The surface this binder covers is made mostly of loops, with leucine, phenylalanine and proline side chains set among stretches of accessible backbone. It belongs to our target, a cysteine hydrolase, and our binder is a helical miniprotein of 74 residues. The structures are computed rather than measured, as is every verdict on whether binding rises, falls or holds.

Here is the target: MLLSENALLVIDMQQGLFRGPTSPHSSDTVLLNIRLLIENARQAQVPVFFARHIGPDDSPFSEQSPLTQLIPELNVNAEQDIVFIKKYPSCFRDTELQLQLSLRGVKQLVIAGMKTEFCVDTTCRAAPEHGFRTVLISDAHTTMDNKYLSASEIIAHHNVTLAGPFVTLATAACWSFHSEK

And here is the starting design, our initial lead: GKAERLYELLKQRFHLMFAAMAIGNEPEYKRLERKEKRLKRQIEAEDWPEEADRLLDALQETIQQVEQLIEERQ

Predicted complex (target, then binder):
Amino acid sequence: MLLSENALLVIDMQQGLFRGPTSPHSSDTVLLNIRLLIENARQAQVPVFFARHIGPDDSPFSEQSPLTQLIPELNVNAEQDIVFIKKYPSCFRDTELQLQLSLRGVKQLVIAGMKTEFCVDTTCRAAPEHGFRTVLISDAHTTMDNKYLSASEIIAHHNVTLAGPFVTLATAACWSFHSEK
Amino acid sequence: GKAERLYELLKQRFHLMFAAMAIGNEPEYKRLERKEKRLKRQIEAEDWPEEADRLLDALQETIQQVEQLIEERQ
């Protein structure tokens, strides 16, 4: 297991969410950007973490449900990638994430996935409190419209709000895992 | 069929999961959640298509009530 200053975290890219009844905003582009990040992380020997959100064991959203499975386009490598389960919006709450990052010497966490205003938001706020420098890939997270705001407004608002006190922003095309910081 | 229709309803319900956490302790929500679990089990066990369709209609209505409850609390 290689030590790495960086890790990539891909949040909740699951069948029931990403391929749900409503397509997330710019879903094809976001998926392309996430796939670019994954490939670049692998080439740089950066560990890739995938969060899966599940509900209770007796619910239709259990670990075994087809709805909670990661989408196949992520091309998860079962030998090298780390897939973990969470039951709360924060990827850190009641999970092995912090331990697994610390064991690898990770100092900087690069975040992508869905949904912008739920698990992405929460995890972006939590990661710096756990001691990680945090990068949000501004064009690699997505969500759907809600009652008050369009998905594009939610995404743009979160990029502006999170940048500075919680995260540094980068685009997928410009991000390099070979950078010093 | 039954399996396909159930899957699509559960996809709709999955999208509500994060918002429903805000009302997870409310008695009205807990009653709806119990009803959803009961209906899912009944649908899975039901071999007669006409009865399965009635149960699927009931599940759809119950999911809509969960959605309405979430909206009322926002």
């Amino acid at each position: 297991m290689l030590l790495s200053e960086n890790a990539l975290l891909v949040i909740d890219m699951q069948q029931g969410l990403f391929r749900g009844p409503t397509s997330p905003h710019s879903s094809d582009t976001v998926l392309l950007n996430i796939r670019l990040l994954i490939e670049n992380a692998r080439q740089a020997q950066v560990p890739v973490f995938f969060a899966r959100h599940i509900g209770p064991d007796d619910s239709p959203f259990s670990e075994q449900s087809p709805l909670t499975q990661l989408i196949p386009e992520l091309n998860v490598n079962a030998e090298q990638d780390i897939v973990f389960i969470k039951k709360y919006p924060s990827c850190f709450r009641d999970t092995e994430l912090q331990l697994q990052l610390s064991l690898r010497g990770v100092k900087q966490l690069v975040i992508a996935g869905m949904k912008t205003e739920f698990c992405v938001d929460t995890t972006c706020r939590a990661a710096p409190e756990h001691g990680f420098r945090t990068v949000l890939i501004s064009d690699a997270h997505t969500t759907m419209d809600n009652k008050y705001l369009s998905a594009s407004e939610i995404i743009a608002h979160h990029n502006v709000t999170l940048a500075g006190p919680f995260v540094t922003l980068a685009t997928a095309a410009c991000w390099s895992f070979h950078s010093e910081k | 069929g039954k399996a396909e229709r159930l899957y699509e309803l559960l996809k709709q319900r999955f999208h509500l999961m994060f918002a429903a956490m805000a009302i997870g302790n409310e008695p009205e929500y807990k009653r709806l959640e119990r009803k959803e679990k009961r209906l899912k089990r009944q649908i899975e066990a039901e071999d007669w298509p006409e009865e399965a369709d009635r149960l699927l209609d009931a599940l759809q209505e119950t999911i809509q009530q969960v959605e309405q409850l979430i909206e009322e609390r926002q």

We begin with F14I. The binder's Phe14, on its first helix, rests against target Gly16, Leu17, Phe61, Leu67 and Thr68. Once this replacement is introduced, predicted binding becomes neither tighter nor weaker. Isoleucine reaches only Gly16 and Phe61, so a smaller hydrophobic residue apparently suffices here. We keep the starting design.

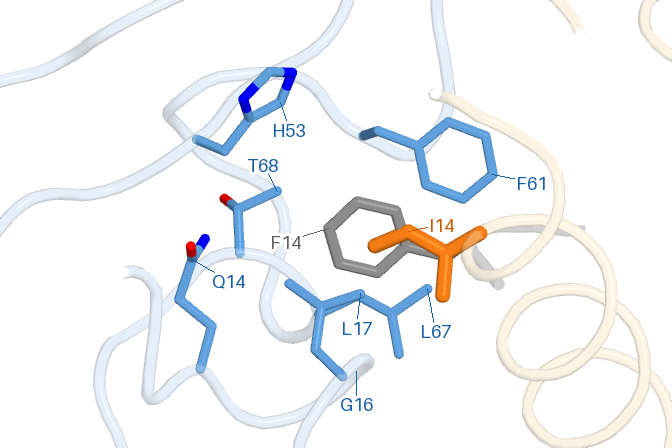
F14I, with the old side chain gray, the new one orange, and target residues, including Leu17, Phe61 and Leu67, blue. Only one of the repeated predictions is pictured each time, with dashes for its possible hydrogen bonds; the description keeps to bonds found in a majority of the models.

On the second helix, K40V replaces a lysine lying against target Pro60. Following this replacement, the target is expected to be bound better. Valine keeps that contact and may suit the nonpolar proline ring better, while binder His15 gains hydrogen bonds to target Gly20 and Lys115. This mutant becomes the current lead.

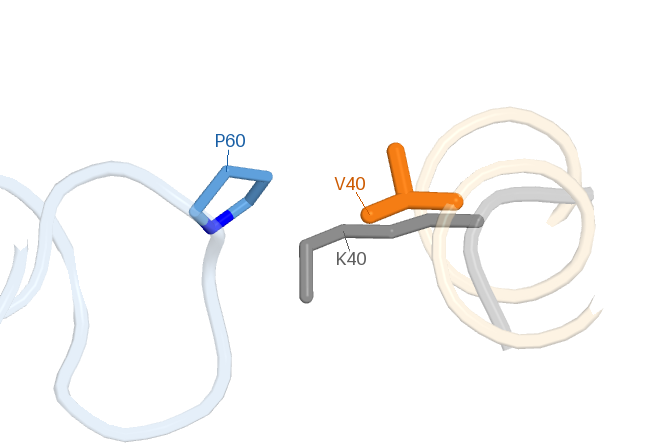
K40V beside target Pro60.

G24R adds a long side chain where glycine has no lasting contact with the target. In the calculation, it strongly favors binding, and we carry it forward. The arginine sits near target Arg93, a like charge, which hardly explains the gain. Binder Phe18 does pick up contacts with target Leu17 and Lys115, so the effect may be indirect.

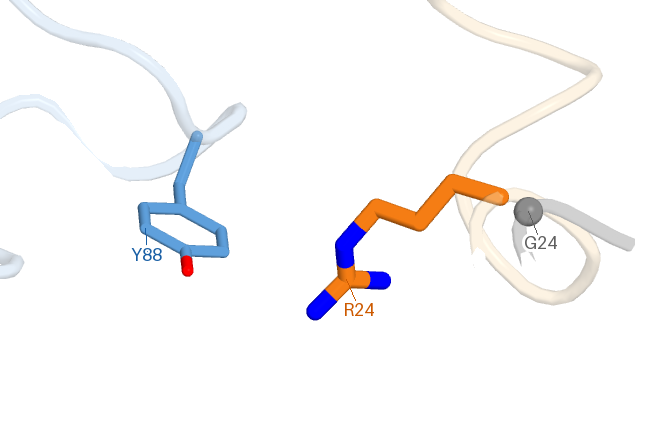
G24R with target Tyr88.

Now we pair Y7Q with F14R. Binder Tyr7 touches target Leu67, part of the hydrophobic patch under binder Phe14. From what the model says, the pair likely diminishes binding severely. The mutant cannot be placed reliably on the target. Burying a charge in that patch is a plausible cause, though we cannot separate the two replacements.

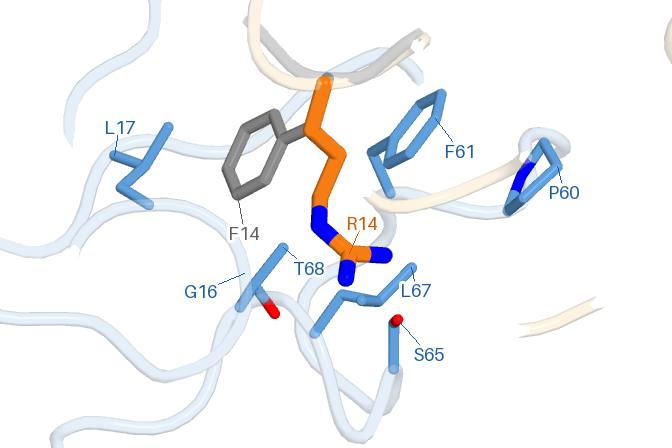
F14R laid onto the earlier design's pose, among target Leu17, Phe61 and Leu67.

Next come H15Q and M17E. Binder His15 hydrogen-bonds to target Lys115 and the backbone of Gly16, Leu17 and Gly20, while binder Met17 lies on target Gly55 and Phe61. These replacements make for a far worse predicted binder. Glutamine bonds only to the backbone of target Leu17 and Thr22, and glutamate just grazes Phe61. Lost bonds and lost packing may both contribute.

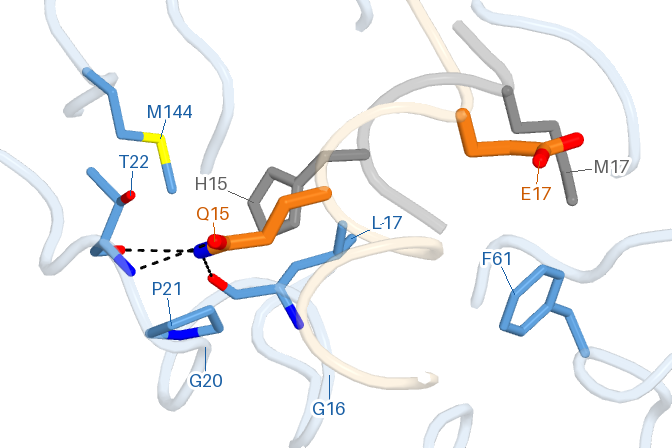
H15Q and M17E with target Leu17, Thr22 and Phe61.

Consider R13M, F14I and R24E together. Binder Arg13 and Phe14 share target Phe61, and binder Arg24 lies near target Arg93. The computed verdict is a greatly impaired binder. Methionine and isoleucine still reach Phe61, but glutamate finds no stable partner, and binder His15 loses its bonds to target Gly20 and Lys115. Since F14I alone is tolerated in the starting design, suspicion falls on the other replacements or the combination.

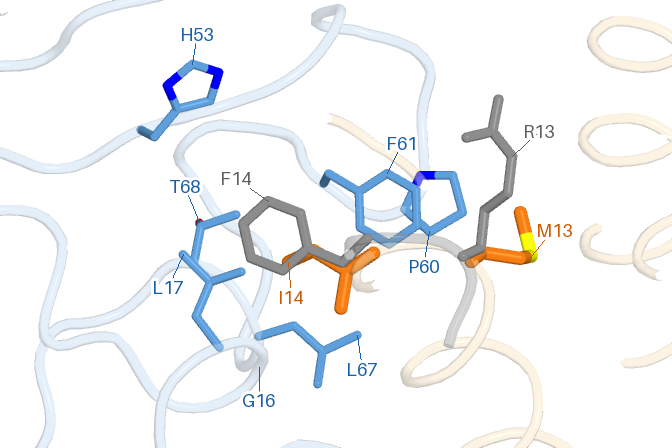
F14I and R13M around target Phe61 and Leu67.

K11G and F14W change the phenylalanine on the hydrophobic patch and a lysine that touches target Gly16, Gly20 and Leu67 and bonds to the backbone of Arg19. Once they are introduced, modelled binding becomes much weaker. Tryptophan stays on the patch, but glycine offers almost no contact, and binder His15 loses its backbone bonds. Removing one side chain while enlarging another may unseat the helix.

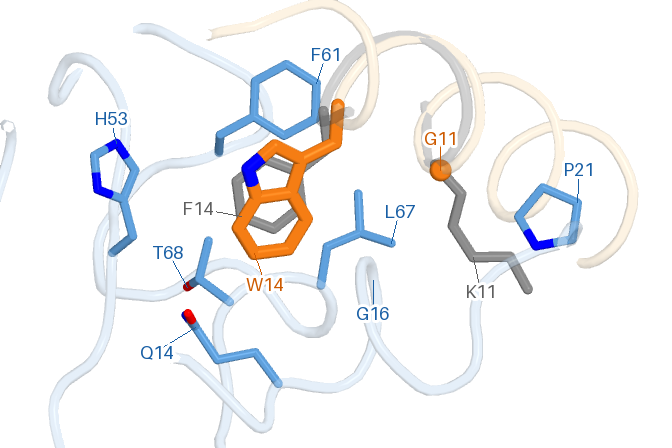
F14W and K11G with target Gly16, Pro21, His53 and Phe61.

With Y7I, M17R and R24F, we alter the residues beside target Leu67, Phe61 and Arg93, respectively. Following these replacements, the target is predicted to be bound about as well as by the current lead, which stays. Isoleucine skims Leu67, phenylalanine has no regular partner, and arginine rests on Phe61, perhaps using its hydrocarbon stem as methionine would.

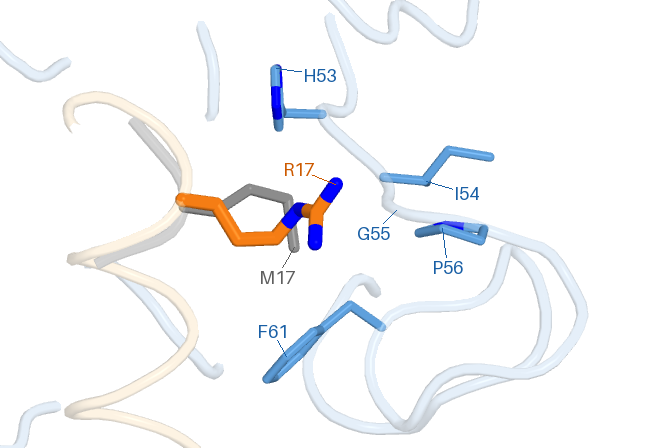
M17R near target Gly55 and Phe61.

Now take Q12M and K37N. The glutamine touches target Pro21, and the lysine touches target Ser59 and forms a salt bridge with Asp58. The pair favors binding in the model and joins the current lead. Methionine stays on Pro21, while asparagine trades the salt bridge for a hydrogen bond to the Asp58 backbone. Either the greasier contact or the new bond could be responsible.

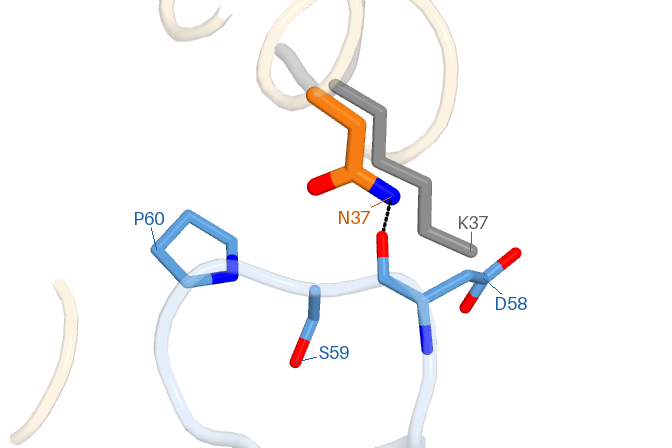
K37N beside target Asp58 and Ser59.

E8A, K11Y and W48D arrive together. Binder Glu8 brushes target Pro21, binder Lys11 holds the backbone of target Arg19, and Trp48, in a binder loop, makes no consistent contact. The model says this set likely enhances binding, so we adopt all three. Alanine and aspartate add no contacts, but tyrosine spreads along the target loop from Gly16 to Thr22, bonding to the backbone of Leu17 and Thr22. Binder Tyr7 also gains backbone bonds to target Gln15 and Arg19. Better loop coverage may help, though no single replacement can claim the credit.

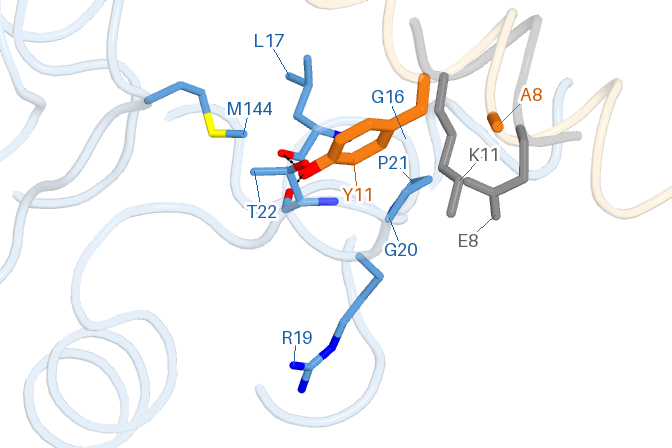
K11Y and E8A with target Leu17, Pro21, Thr22 and Met144.

Y11T then shrinks that loop-spanning tyrosine. It makes for an essentially unchanged predicted binder, and we retain tyrosine. Threonine touches only target Gly16 and Gly20, suggesting that the ring's extensive contacts are dispensable.

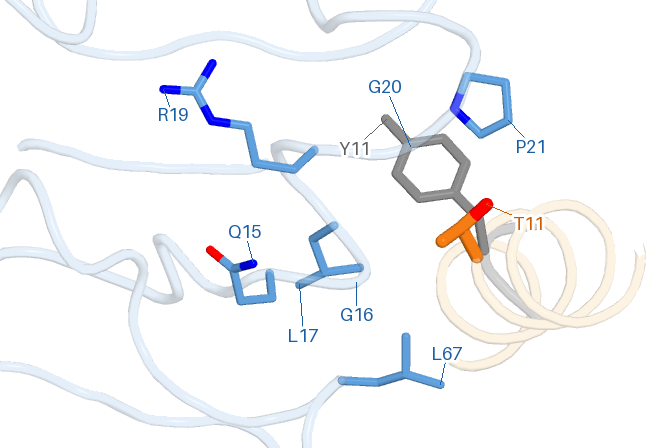
Y11T beside target Gly16 and Gly20.

Y11F, R13N and F14E alter the same tyrosine, the arginine on target Phe61 and the phenylalanine on the hydrophobic patch. The predicted verdict is a severely impaired binder. No trustworthy bound arrangement emerges. As with F14R, a charge at position 14 is a likely culprit, but again it does not come alone.

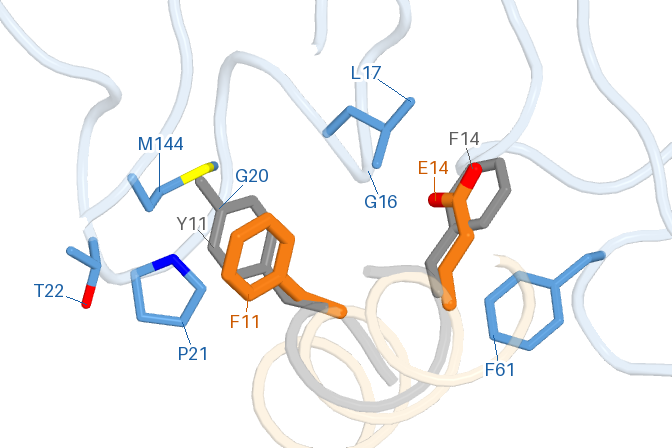
Y11F and F14E with target Leu17, Thr22 and Phe61.

We turn to F18Y and V40M. Binder Phe18 nestles among target Leu17, His53, Phe118 and Cys119, and binder Val40 meets target Pro60. With both introduced, the binder is expected to become weaker. Those contacts persist, and tyrosine even adds a hydrogen bond to target Asp12. The contacts do not explain the loss, although burying a hydroxyl or immobilizing methionine could carry a cost.

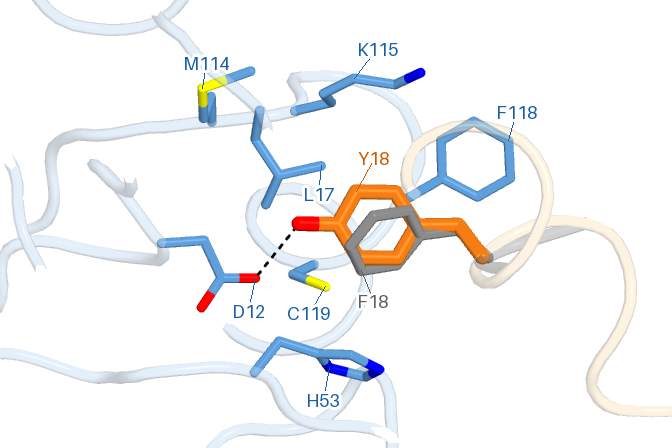
F18Y among target Asp12, His53, Phe118 and Cys119.

L10Y and E33Q replace a leucine touching target Pro60, Phe61 and Leu67 and a glutamate at the fringe of target Pro56. Following these replacements, the target is predicted to be bound worse than by the current lead. The contacts are unchanged and offer no explanation. Perhaps tyrosine fits that nonpolar spot less comfortably.

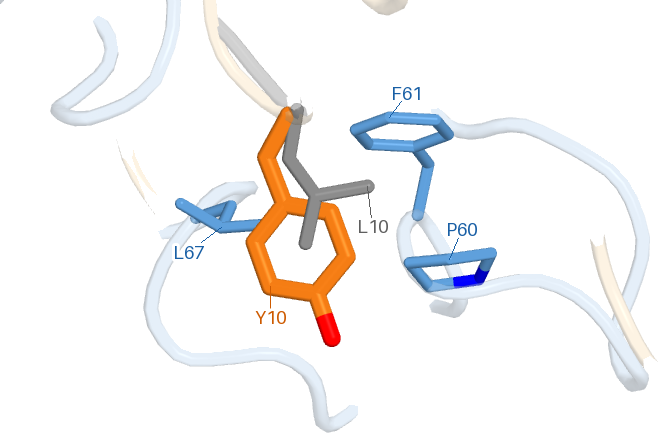
L10Y against target Pro60, Phe61 and Leu67.

Next we combine Y7I, F14V and R24F. In the current lead, Tyr7 bonds to target backbone, Phe14 covers its patch, and Arg24 now leans on and hydrogen-bonds to target Tyr88. The combination strongly disfavors computed binding. The bonds from positions 7 and 24 vanish, and valine misses target His53 and Thr68. Y7I and R24F are tolerated in an earlier mutant, so valine may be too small, though the background has changed too.

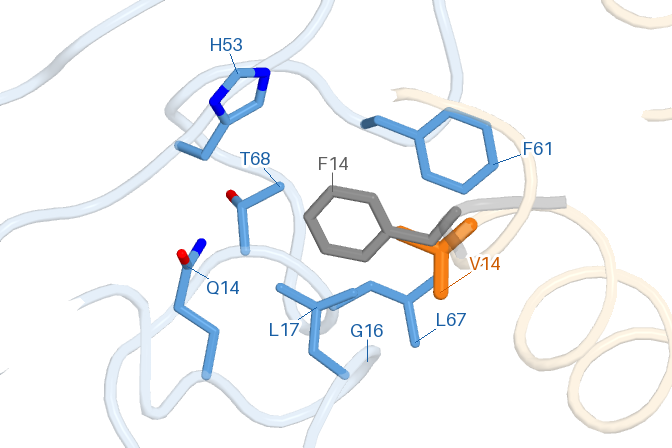
F14V with target Leu17, His53, Phe61 and Thr68.

H15Y replaces the histidine bonded to target Lys115 and the backbone of Leu17. From what the model says, it likely diminishes binding. Tyrosine keeps the backbone bond and reaches target Met114 but gives up the bond to Lys115. Histidine's compact ring, able to both donate and accept hydrogen bonds, seems better suited.

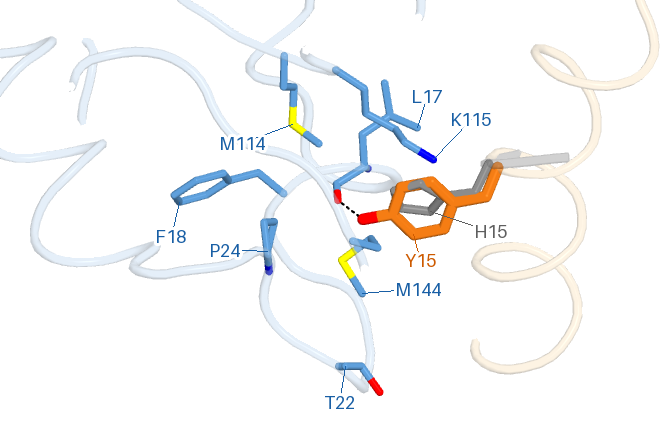
H15Y among target Leu17, Met114 and Lys115.

Y7L, Y11I and R24E replace both tyrosines along the target loop and the arginine on target Tyr88. They make for a worse predicted binder. Leucine only grazes target Leu67, isoleucine keeps just Gly20 and Pro21, and glutamate holds nothing steadily. The losses may add up, or a negative charge at position 24 may be unwelcome.

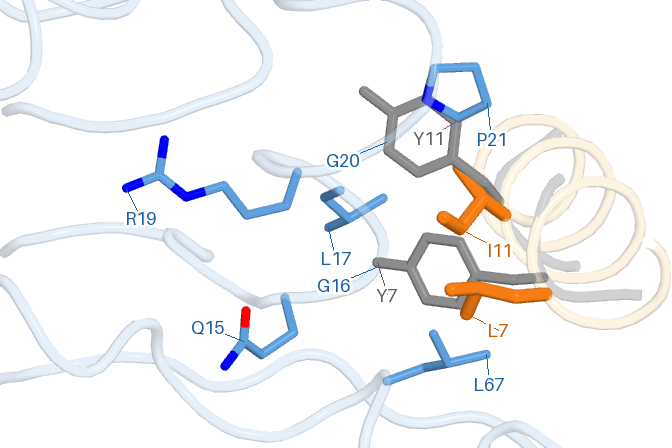
Y11I and Y7L with target Gly20, Pro21 and Leu67.

Y7F removes the hydroxyl from the tyrosine that bonds to the backbone of target Gln15 and Arg19. The computed verdict is an equivalent binder, so the current lead stands. Phenylalanine loses those bonds but lies against target Arg19, Gly20, Pro21 and Leu67, which may compensate.

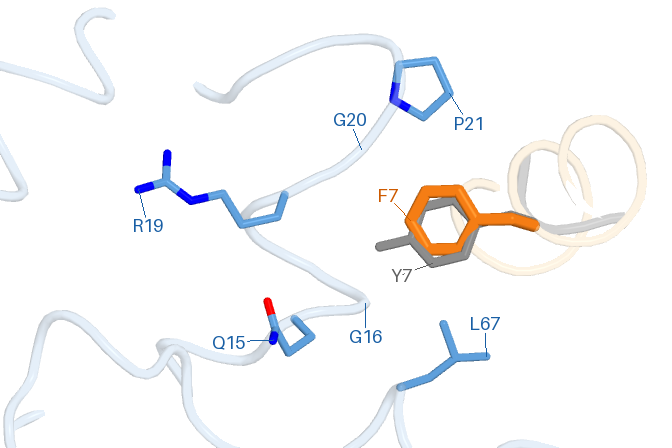
Y7F near target Arg19, Gly20, Pro21 and Leu67.

Our best design therefore carries E8A, K11Y, Q12M, G24R, K37N, V40 from K40V, and W48D, and is predicted to bind far better than the start.

Its sequence is: GKAERLYALLYMRFHLMFAAMAIRNEPEYKRLERKENRLVRQIEAEDDPEEADRLLDALQETIQQVEQLIEERQ

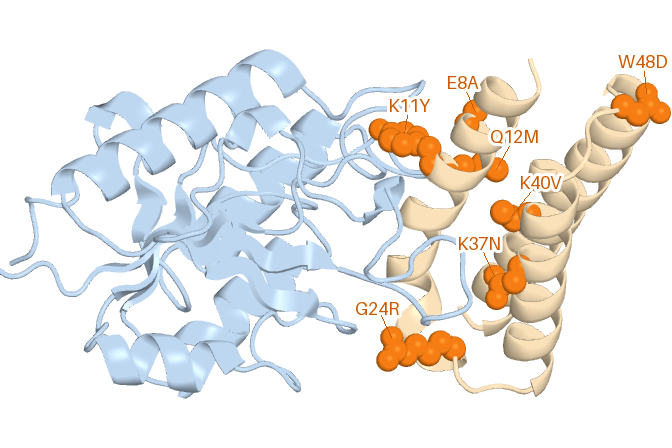
The final complex, with the target pale blue, the binder pale orange, and side chains that differ from the start as orange spheres.

So what does this target want? The predictions favor a hydrophobic face on the binder's first helix, with Leu10, Phe14 and Met17 around target Phe61, and binder Phe18 against target Leu17 and Phe118. They favor histidine at 15 for its hydrogen bonds, valine at 40 against target Pro60, and arginine over glycine at 24, although phenylalanine passes there in one combination. Methionine at 12 and asparagine at 37 are supported as a pair. The tyrosines at 7 and 11 are negotiable, accepting phenylalanine and threonine, respectively.

The predictions argue against tyrosine at 15. With less certainty, because the evidence comes from combined replacements, they also discourage charged or very small residues at 14, glycine at 11, glutamate at 17 or 24, and tyrosine at 10 or 18. On this surface, they seem to reward a well-fitting side chain more than one that simply makes extra contacts.